# Mutational analysis of a minibinder against the protease Prp

The target is the ribosomal processing cysteine protease Prp from Bacillota: MIRAEFFTFSDGESAGFRVSGHSGAGEAGYDIVCAAVSSAAYLVANAITDVAGIKASVHVKDGDMDCKIAPEDAEACAVLLKGLRFHLMALSRQYPQNIQIIDTEV

The starting design is a 65-residue minibinder with three helices: NSSSSSLLGPYREVGEAASEAFKRLVRTGDVEEFEDKLRELFNGDEEMTRTHLAFALAVYDALRR

The predicted pose of the binder on its target:
Amino acid sequence: MIRAEFFTFSDGESAGFRVSGHSGAGEAGYDIVCAAVSSAAYLVANAITDVAGIKASVHVKDGDMDCKIAPEDAEACAVLLKGLRFHLMALSRQYPQNIQIIDTEV
Amino acid sequence: NSSSSSLLGPYREVGEAASEAFKRLVRTGDVEEFEDKLRELFNGDEEMTRTHLAFALAVYDALRR
Repeated sequence: MIRAEFFTFSDGESAGFRVSGHSGAGEAGYDIVCAAVSSAAYLVANAITDVAGIKASVHVKDGDMDCKIAPEDAEACAVLLKGLRFHLMALSRQYPQNIQIIDTEV
Repeated sequence: NSSSSSLLGPYREVGEAASEAFKRLVRTGDVEEFEDKLRELFNGDEEMTRTHLAFALAVYDALRR
């Protein structure tokens, strides 16, 4: 099960995300879902940091990636973070056994 | 011990490859090249390729504004 957790500040603004979990190694169907989630998460993290030039806290480790922004950057990142959430929600409807969407207030 | 480390997250390697492909799309504007790379990363899954391509292009358009 992949967990896609979306963080919000107390005012409702998008604060970042975390993707965690593993597909079973060697399961082709699960591998494609992991590929899709990773690609979307890295795209948005890089869009924030490398293309928009916004300093975000990005941590990557075995089966776990997070990207968190400061409150002053929330407006600039809102479309990107909400877009990622919408995209992963659509994937979770196609792969309900593999992706869980979680919303967390920080 | 150390055998469990590093490159064991399949979505890390794929995410890095897709991220590099996206950065190349931003620099060159070559959508067909990007789509071909996505198809490769998604093992020929056309629906996943088109869904992710649509998302990536929306992000690309947002960044250009």

The site centres on two helical stretches of the target, I32 to A52 and V79 to Q94, with adjoining loops and strands. Small residues such as A35, A36, S39 and A40 lie among larger hydrophobic ones such as I32, L43 and L84.

All structures and binding outcomes described here are computed predictions, not measurements. Each variant is made from and compared with the reference, the best design so far, which is initially the starting design.

## Binder helices 2 and 3 against the target helices

The F42L+T51I+F55I variant is predicted to hold the target far more loosely than the reference. Originally, binder F42 in helix 2 covers target I32, A35, A36 and S39, while binder F55 in helix 3 bridges both target helices at A40, V44, G83, L84 and H87. The variant cannot be placed reliably. Losing two broad rings is a plausible cause, though the mutations are not separated.

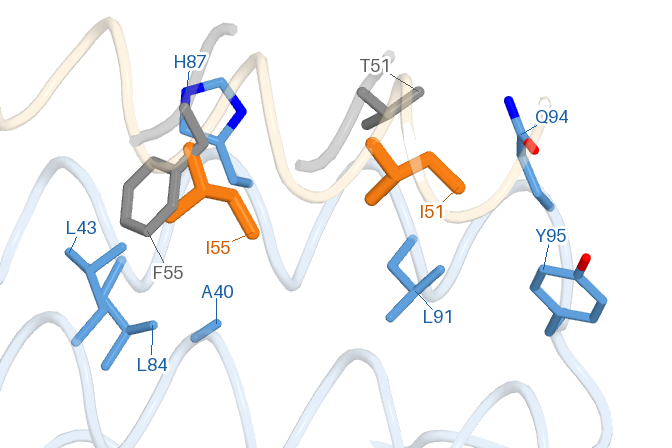
Binder F55I and T51I near target A40, L84 and H87, with old side chains gray, new ones orange and target residues blue. Only one of the repeated predictions is pictured each time, with dashes for its possible hydrogen bonds; the description keeps to bonds found in a majority of the models.

The binder with F22L+N43Q+A62V is predicted to underperform the reference. Binder L22 retains the contact with target L43, binder Q43 reaches target Y30, and binder V62 fits more closely against target V79 and L80. Contacts shift elsewhere, with binder H52 gaining a hydrogen bond to target S39 as binder F42 loses touch with it, but no single cause stands out.

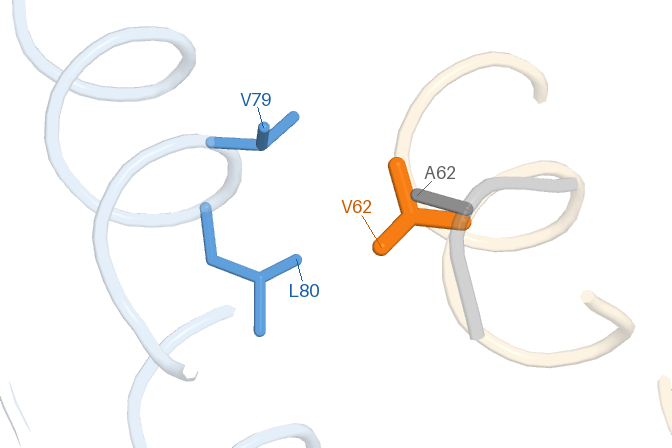
Binder A62V beside target V79 and L80.

The A56M variant is expected to bind worse. In binder helix 3, methionine rests against target L43, which alanine only grazes, but binder F42 again parts from target S39. The longer side chain may disturb the neighbouring fit.

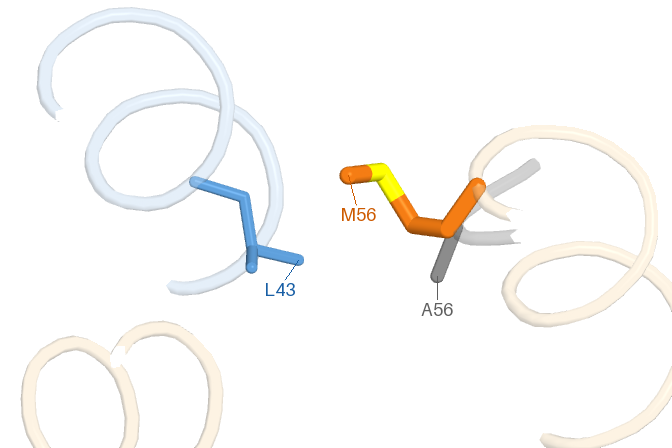
Binder A56M beside target L43.

With Y11V+F42N, predicted affinity decreases sharply. In the reference, Y11 of binder helix 1 lies against target C34, and its backbone hydrogen-bonds to target S38. With both this ring and that of binder F42 removed, no dependable binding arrangement emerges, perhaps because too much buried surface is lost.

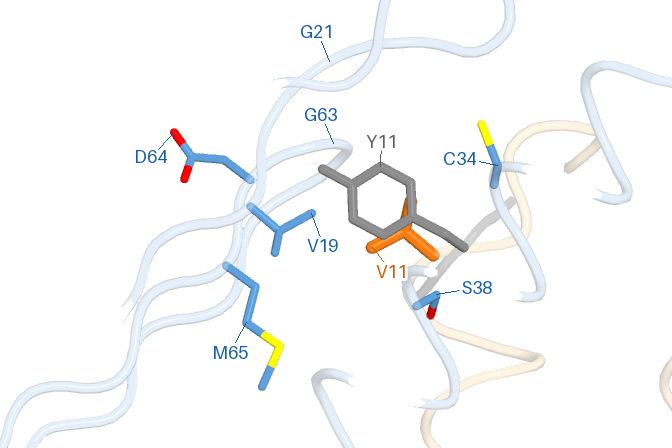
Binder Y11V near target V19, C34 and S38.

The A56Y variant's modelled hold is much looser. The tyrosine meets target L43 and hydrogen-bonds to the side chain and backbone of target S39. However, binder Y11 loses its bond to target S38, and binder S19 and F42 separate from target Y42 and S39, respectively. Together with A56M, this suggests that binder position 56 has little room for added bulk.

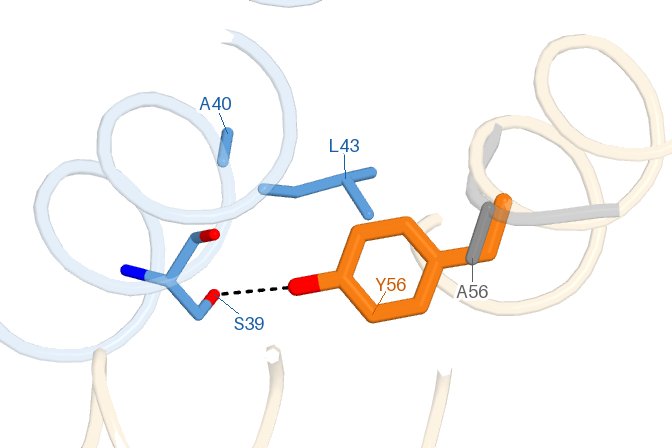
Binder A56Y beside target S39, A40 and L43.

The binder with R12H+F42Q+E47Q falls short of the reference in predicted binding. Binder H12 adds a hydrogen bond to target Y42, while binder Q47 gives up one to target Q94. Binder Q42 only skims the patch around target I32 and A36, a largely nonpolar surface that probably suits an amide poorly.

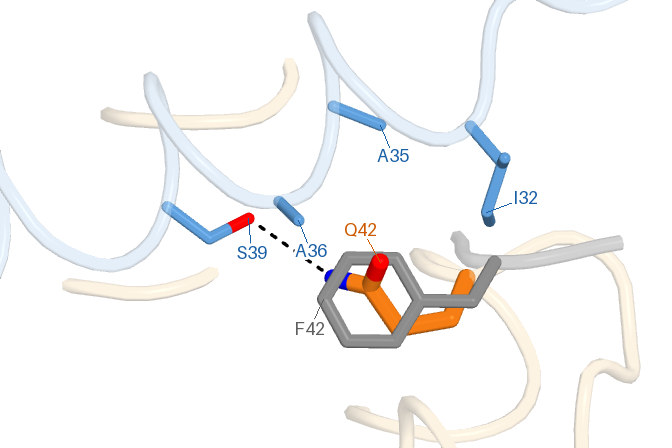
Binder F42Q facing target I32, A35, A36 and S39.

## The binder loops and the patch around target I32

The S6K+L8T+F42I variant is expected to bind far worse. In the binder's N-terminal loop, K6 reaches target H22 and D62, and T8 hydrogen-bonds to the backbone of target G63. Binder I42, however, keeps only a glancing contact with target I32. The loop contacts apparently cannot make up for uncovering this patch.

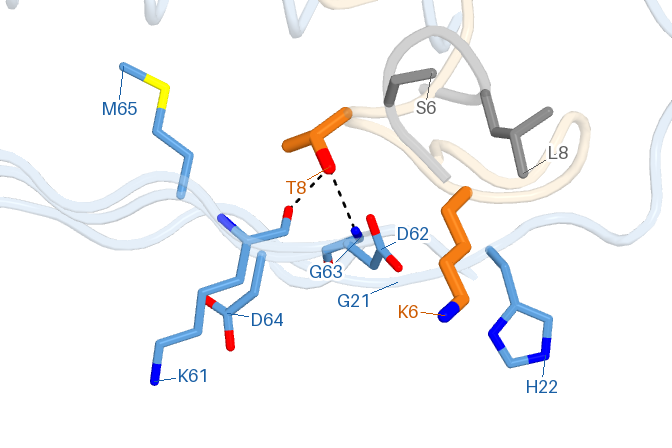
Binder L8T and S6K near target H22, D62 and G63, with the old binder laid onto the new pose.

With Y11L+F42M+A62I, computed affinity decreases. Binder L11 touches target C34 and S38 but lacks the backbone hydrogen bond, and binder M42 covers only target I32 and A36. Binder I62 adds packing against target V79 and L80. Hydrophobic character alone may be insufficient to replace the two rings.

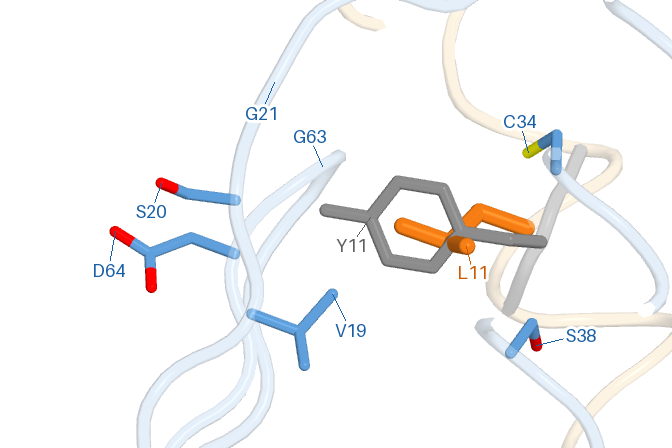
Binder Y11L near target C34, S38 and G63.

The D45N variant's predicted hold is firmer, and it becomes the reference. In the loop between binder helices 2 and 3, aspartate only brushes target I32, whereas asparagine settles against it. The two side chains are similar in size, so the likely benefit is the removal of a charge beside a hydrophobic residue.

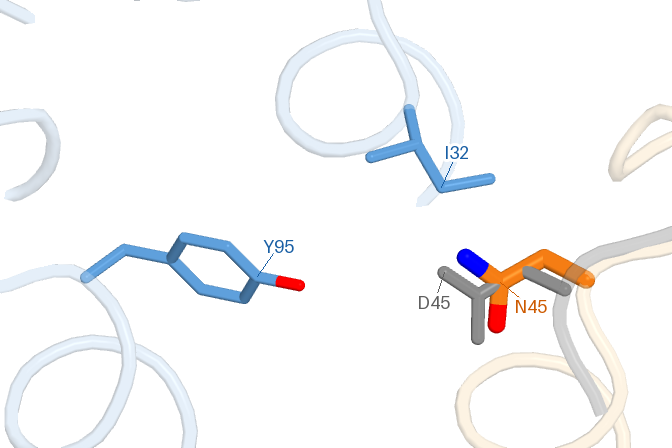
Binder D45N beside target I32 and Y95.

The binder with S19L+L41M+N45L is predicted to underperform this reference by a wide margin. Binder L19 cannot form serine's hydrogen bond to target N46 and also loses target Y42. Binder M41 lacks the backbone bond that L41 makes to target Y30. Since binder L45 stays uncharged and in contact with target I32, the lost hydrogen bonds are the more apparent explanation.

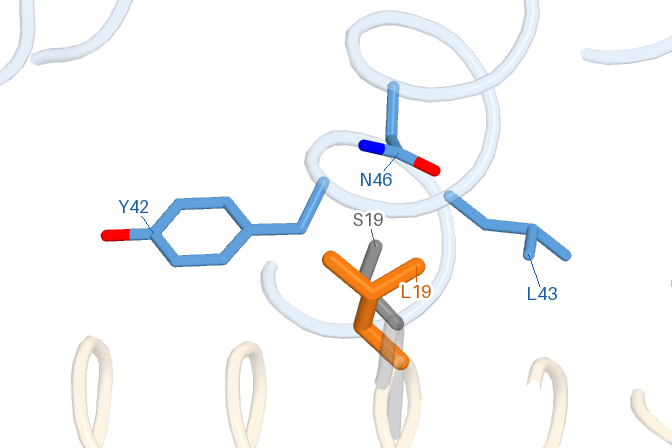
Binder S19L beside target Y42, L43 and N46.

## The contact face of binder helix 3

The T51M+V59H variant is expected to bind better, and both mutations are carried forward. Binder T51 scarcely reaches target H87, whereas methionine extends across target H87, A90, L91 and Q94. Binder H59 keeps valine's contact with target L43, adds target L80 and G83, and hydrogen-bonds to the L80 backbone. Either mutation, or both, could help by engaging more of this target helix.

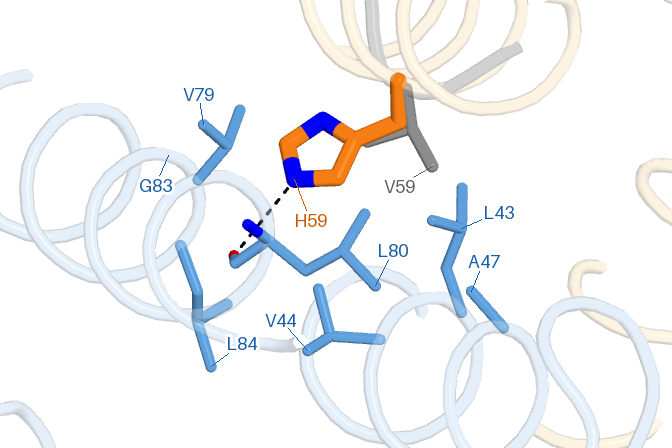
Binder V59H among target L43, L80 and G83.

With S5E+F55M, predicted affinity decreases. Binder M55 retains target A40, L43 and H87 but loses V44, G83 and L84, and binder E5 makes no lasting contact. A flexible chain probably fills the space between the target helices less completely than a flat ring.

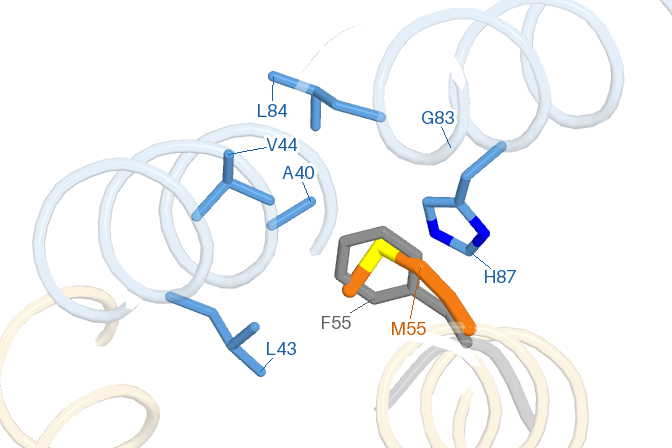
Binder F55M among target A40, V44, L84 and H87.

The S4Y+E16R+H52F variant has a firmer modelled hold and becomes the reference. Binder F52 keeps histidine's contacts with target S39 and A40 and adds target L43, although binder H59 loses that residue and binder M51 loses target Q94. Binder R16 lies against target Y42 as the glutamate does, and binder position 4 remains without a stable partner. The less polar ring at position 52 is a plausible contributor, but its effect is not isolated.

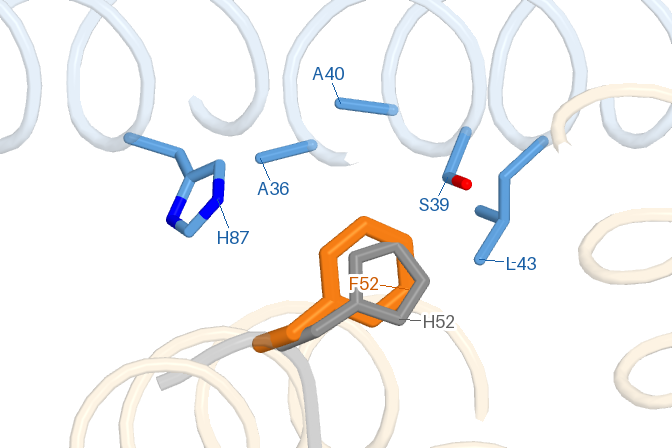
Binder H52F beside target S39, A40 and L43.

## Binder helix 1 and the aromatic contacts

The binder with Y11F+L63N is predicted to fall far below the reference. In the current reference, binder Y11 lies among target Y30, D31, C34 and A35 and hydrogen-bonds to the D31 backbone, while binder L63 meets target V51 and L80. The mutations remove the bonding hydroxyl and put an amide at a hydrophobic contact. Either could explain why the variant has no well-defined position on the target.

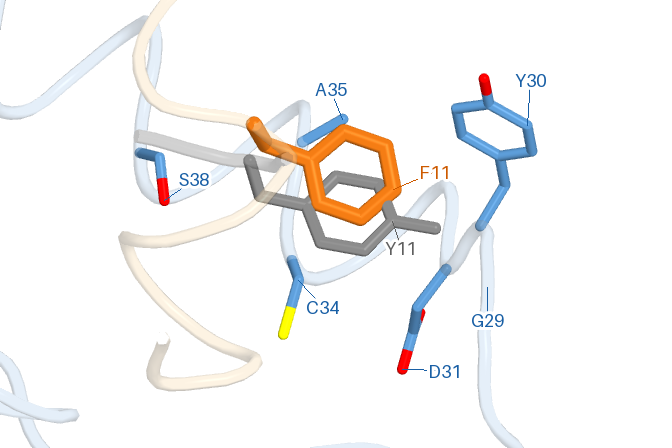
Binder Y11F near target Y30, D31 and C34.

The V14T+A18R+F55L variant is expected to bind much worse. In the reference, binder V14 and A18 sit against target A35 and S39, respectively. Threonine adds polarity there, arginine adds bulk and charge, and leucine removes the ring bridging the target helices. The variant's placement is too uncertain to distinguish these possible causes.

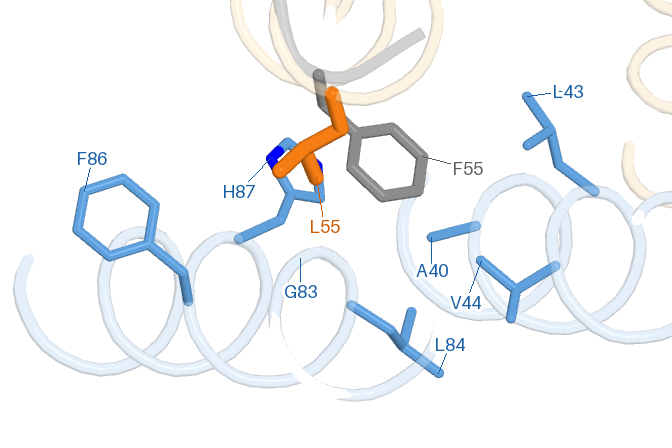
Binder F55L near target V44, L84 and H87, with the variant laid onto the earlier design's pose.

With L7Y+F22L+F42K, computed affinity drops steeply. In the reference, binder L7 contacts target V19 and S20, and binder F22 contacts target L43. No trustworthy complex is obtained for the variant. Burying lysine beside target I32 and A36 is probably costly, though the other mutations may contribute.

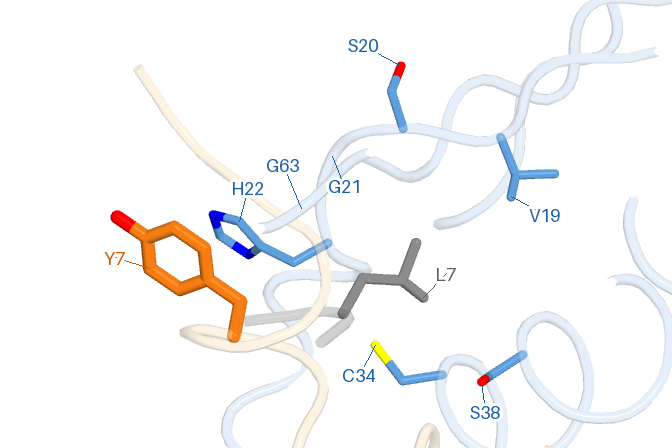
Binder L7Y near target V19, S20 and H22, with the variant laid onto the earlier design's pose.

The Y11I+F52Q variant's predicted hold is far looser. Binder I11 keeps the backbone bond to target S38 but loses all of tyrosine's side-chain contacts. Binder Q52 hydrogen-bonds to target S39, H87 and the A36 backbone while giving up target A40 and L43. These polar bonds may not repay the loss of aromatic packing and the cost of shedding water.

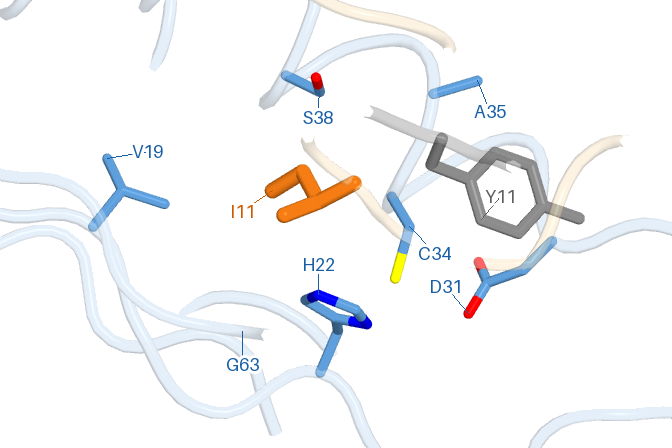
Binder Y11I near target D31, C34 and S38.

The binder with S5P+F42W greatly underperforms the reference in predicted binding. Binder W42 contacts the same target residues as phenylalanine, while binder P5 trades a backbone bond to target H22 for contact with target D31. The N-terminal loop forms new backbone bonds, but binder Y11 loses its bond to target S38 and binder V14 leaves target A35. Either the larger ring or the rigid proline could drive this shift.

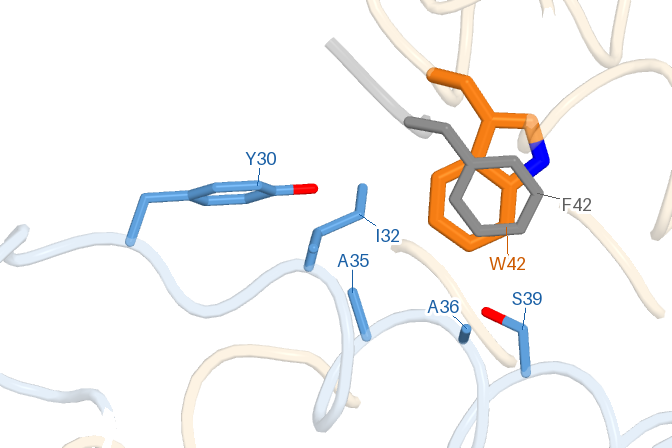
Binder F42W facing target Y30, I32, A36 and S39.

The G15F+A18L+V26A variant is expected to bind far worse. Binder G15 ordinarily lies near target S38, S39 and Y42, binder A18 meets target S39, and binder V26 has only marginal contact with target V51. The variant yields no reliable bound structure, possibly because larger side chains at positions 15 and 18 keep helix 1 away from the target.

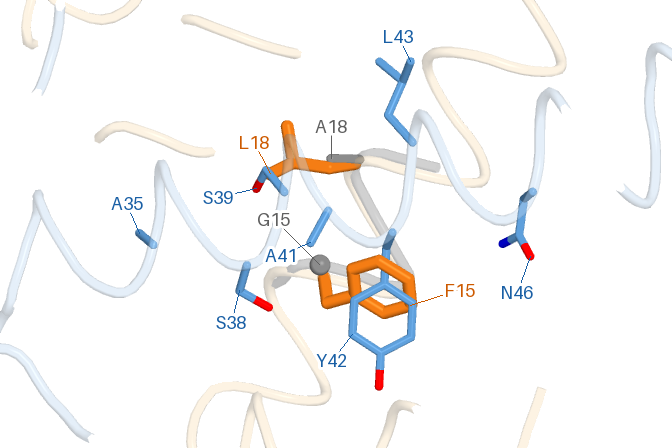
Binder G15F and A18L near target S38, S39 and Y42, with the variant laid onto the earlier design's pose.

## The whole interface

The best design carries S4Y+E16R+D45N+T51M+H52F+V59H and is predicted to bind far better than the start, with a confidently modelled interface: NSSYSSLLGPYREVGRAASEAFKRLVRTGDVEEFEDKLRELFNGNEEMTRMFLAFALAHYDALRR

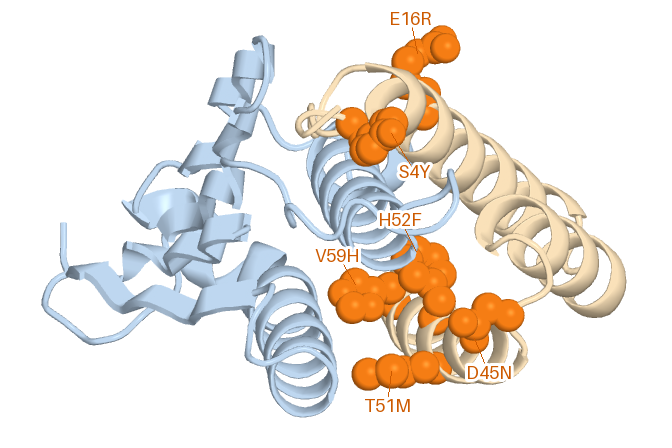
The final complex, with the target pale blue, the binder pale orange and side chains that differ from the start as orange spheres.

The predictions favor aromatic binder residues over the small side chains of the target helices. Binder F42 covers target I32, A35, A36 and S39, binder F52 meets target A40 and L43, and binder F55 spans both helices. Binder Y11 supplies a ring against target C34 and a hydroxyl for the backbone of target D31. Every variant that replaces one of these four residues fares worse, although each also carries other mutations.

Around this core, the favored binder has neutral N45 beside target I32, a long M51 reaching target A90 and L91, and H59 bonded to the backbone of target L80. Of these, only N45 is shown to help on its own. The design also keeps binder S19 hydrogen-bonded to target N46, binder K23 in a salt bridge with target D50, and hydrophobic side chains at binder positions 22, 48 and 63.

The predictions disfavor bulk at binder position 56 and, less certainly, at 15 and 18. They also weigh against polar or charged replacements in the aromatic core, and against gaining peripheral contacts or hydrogen bonds at the expense of central packing.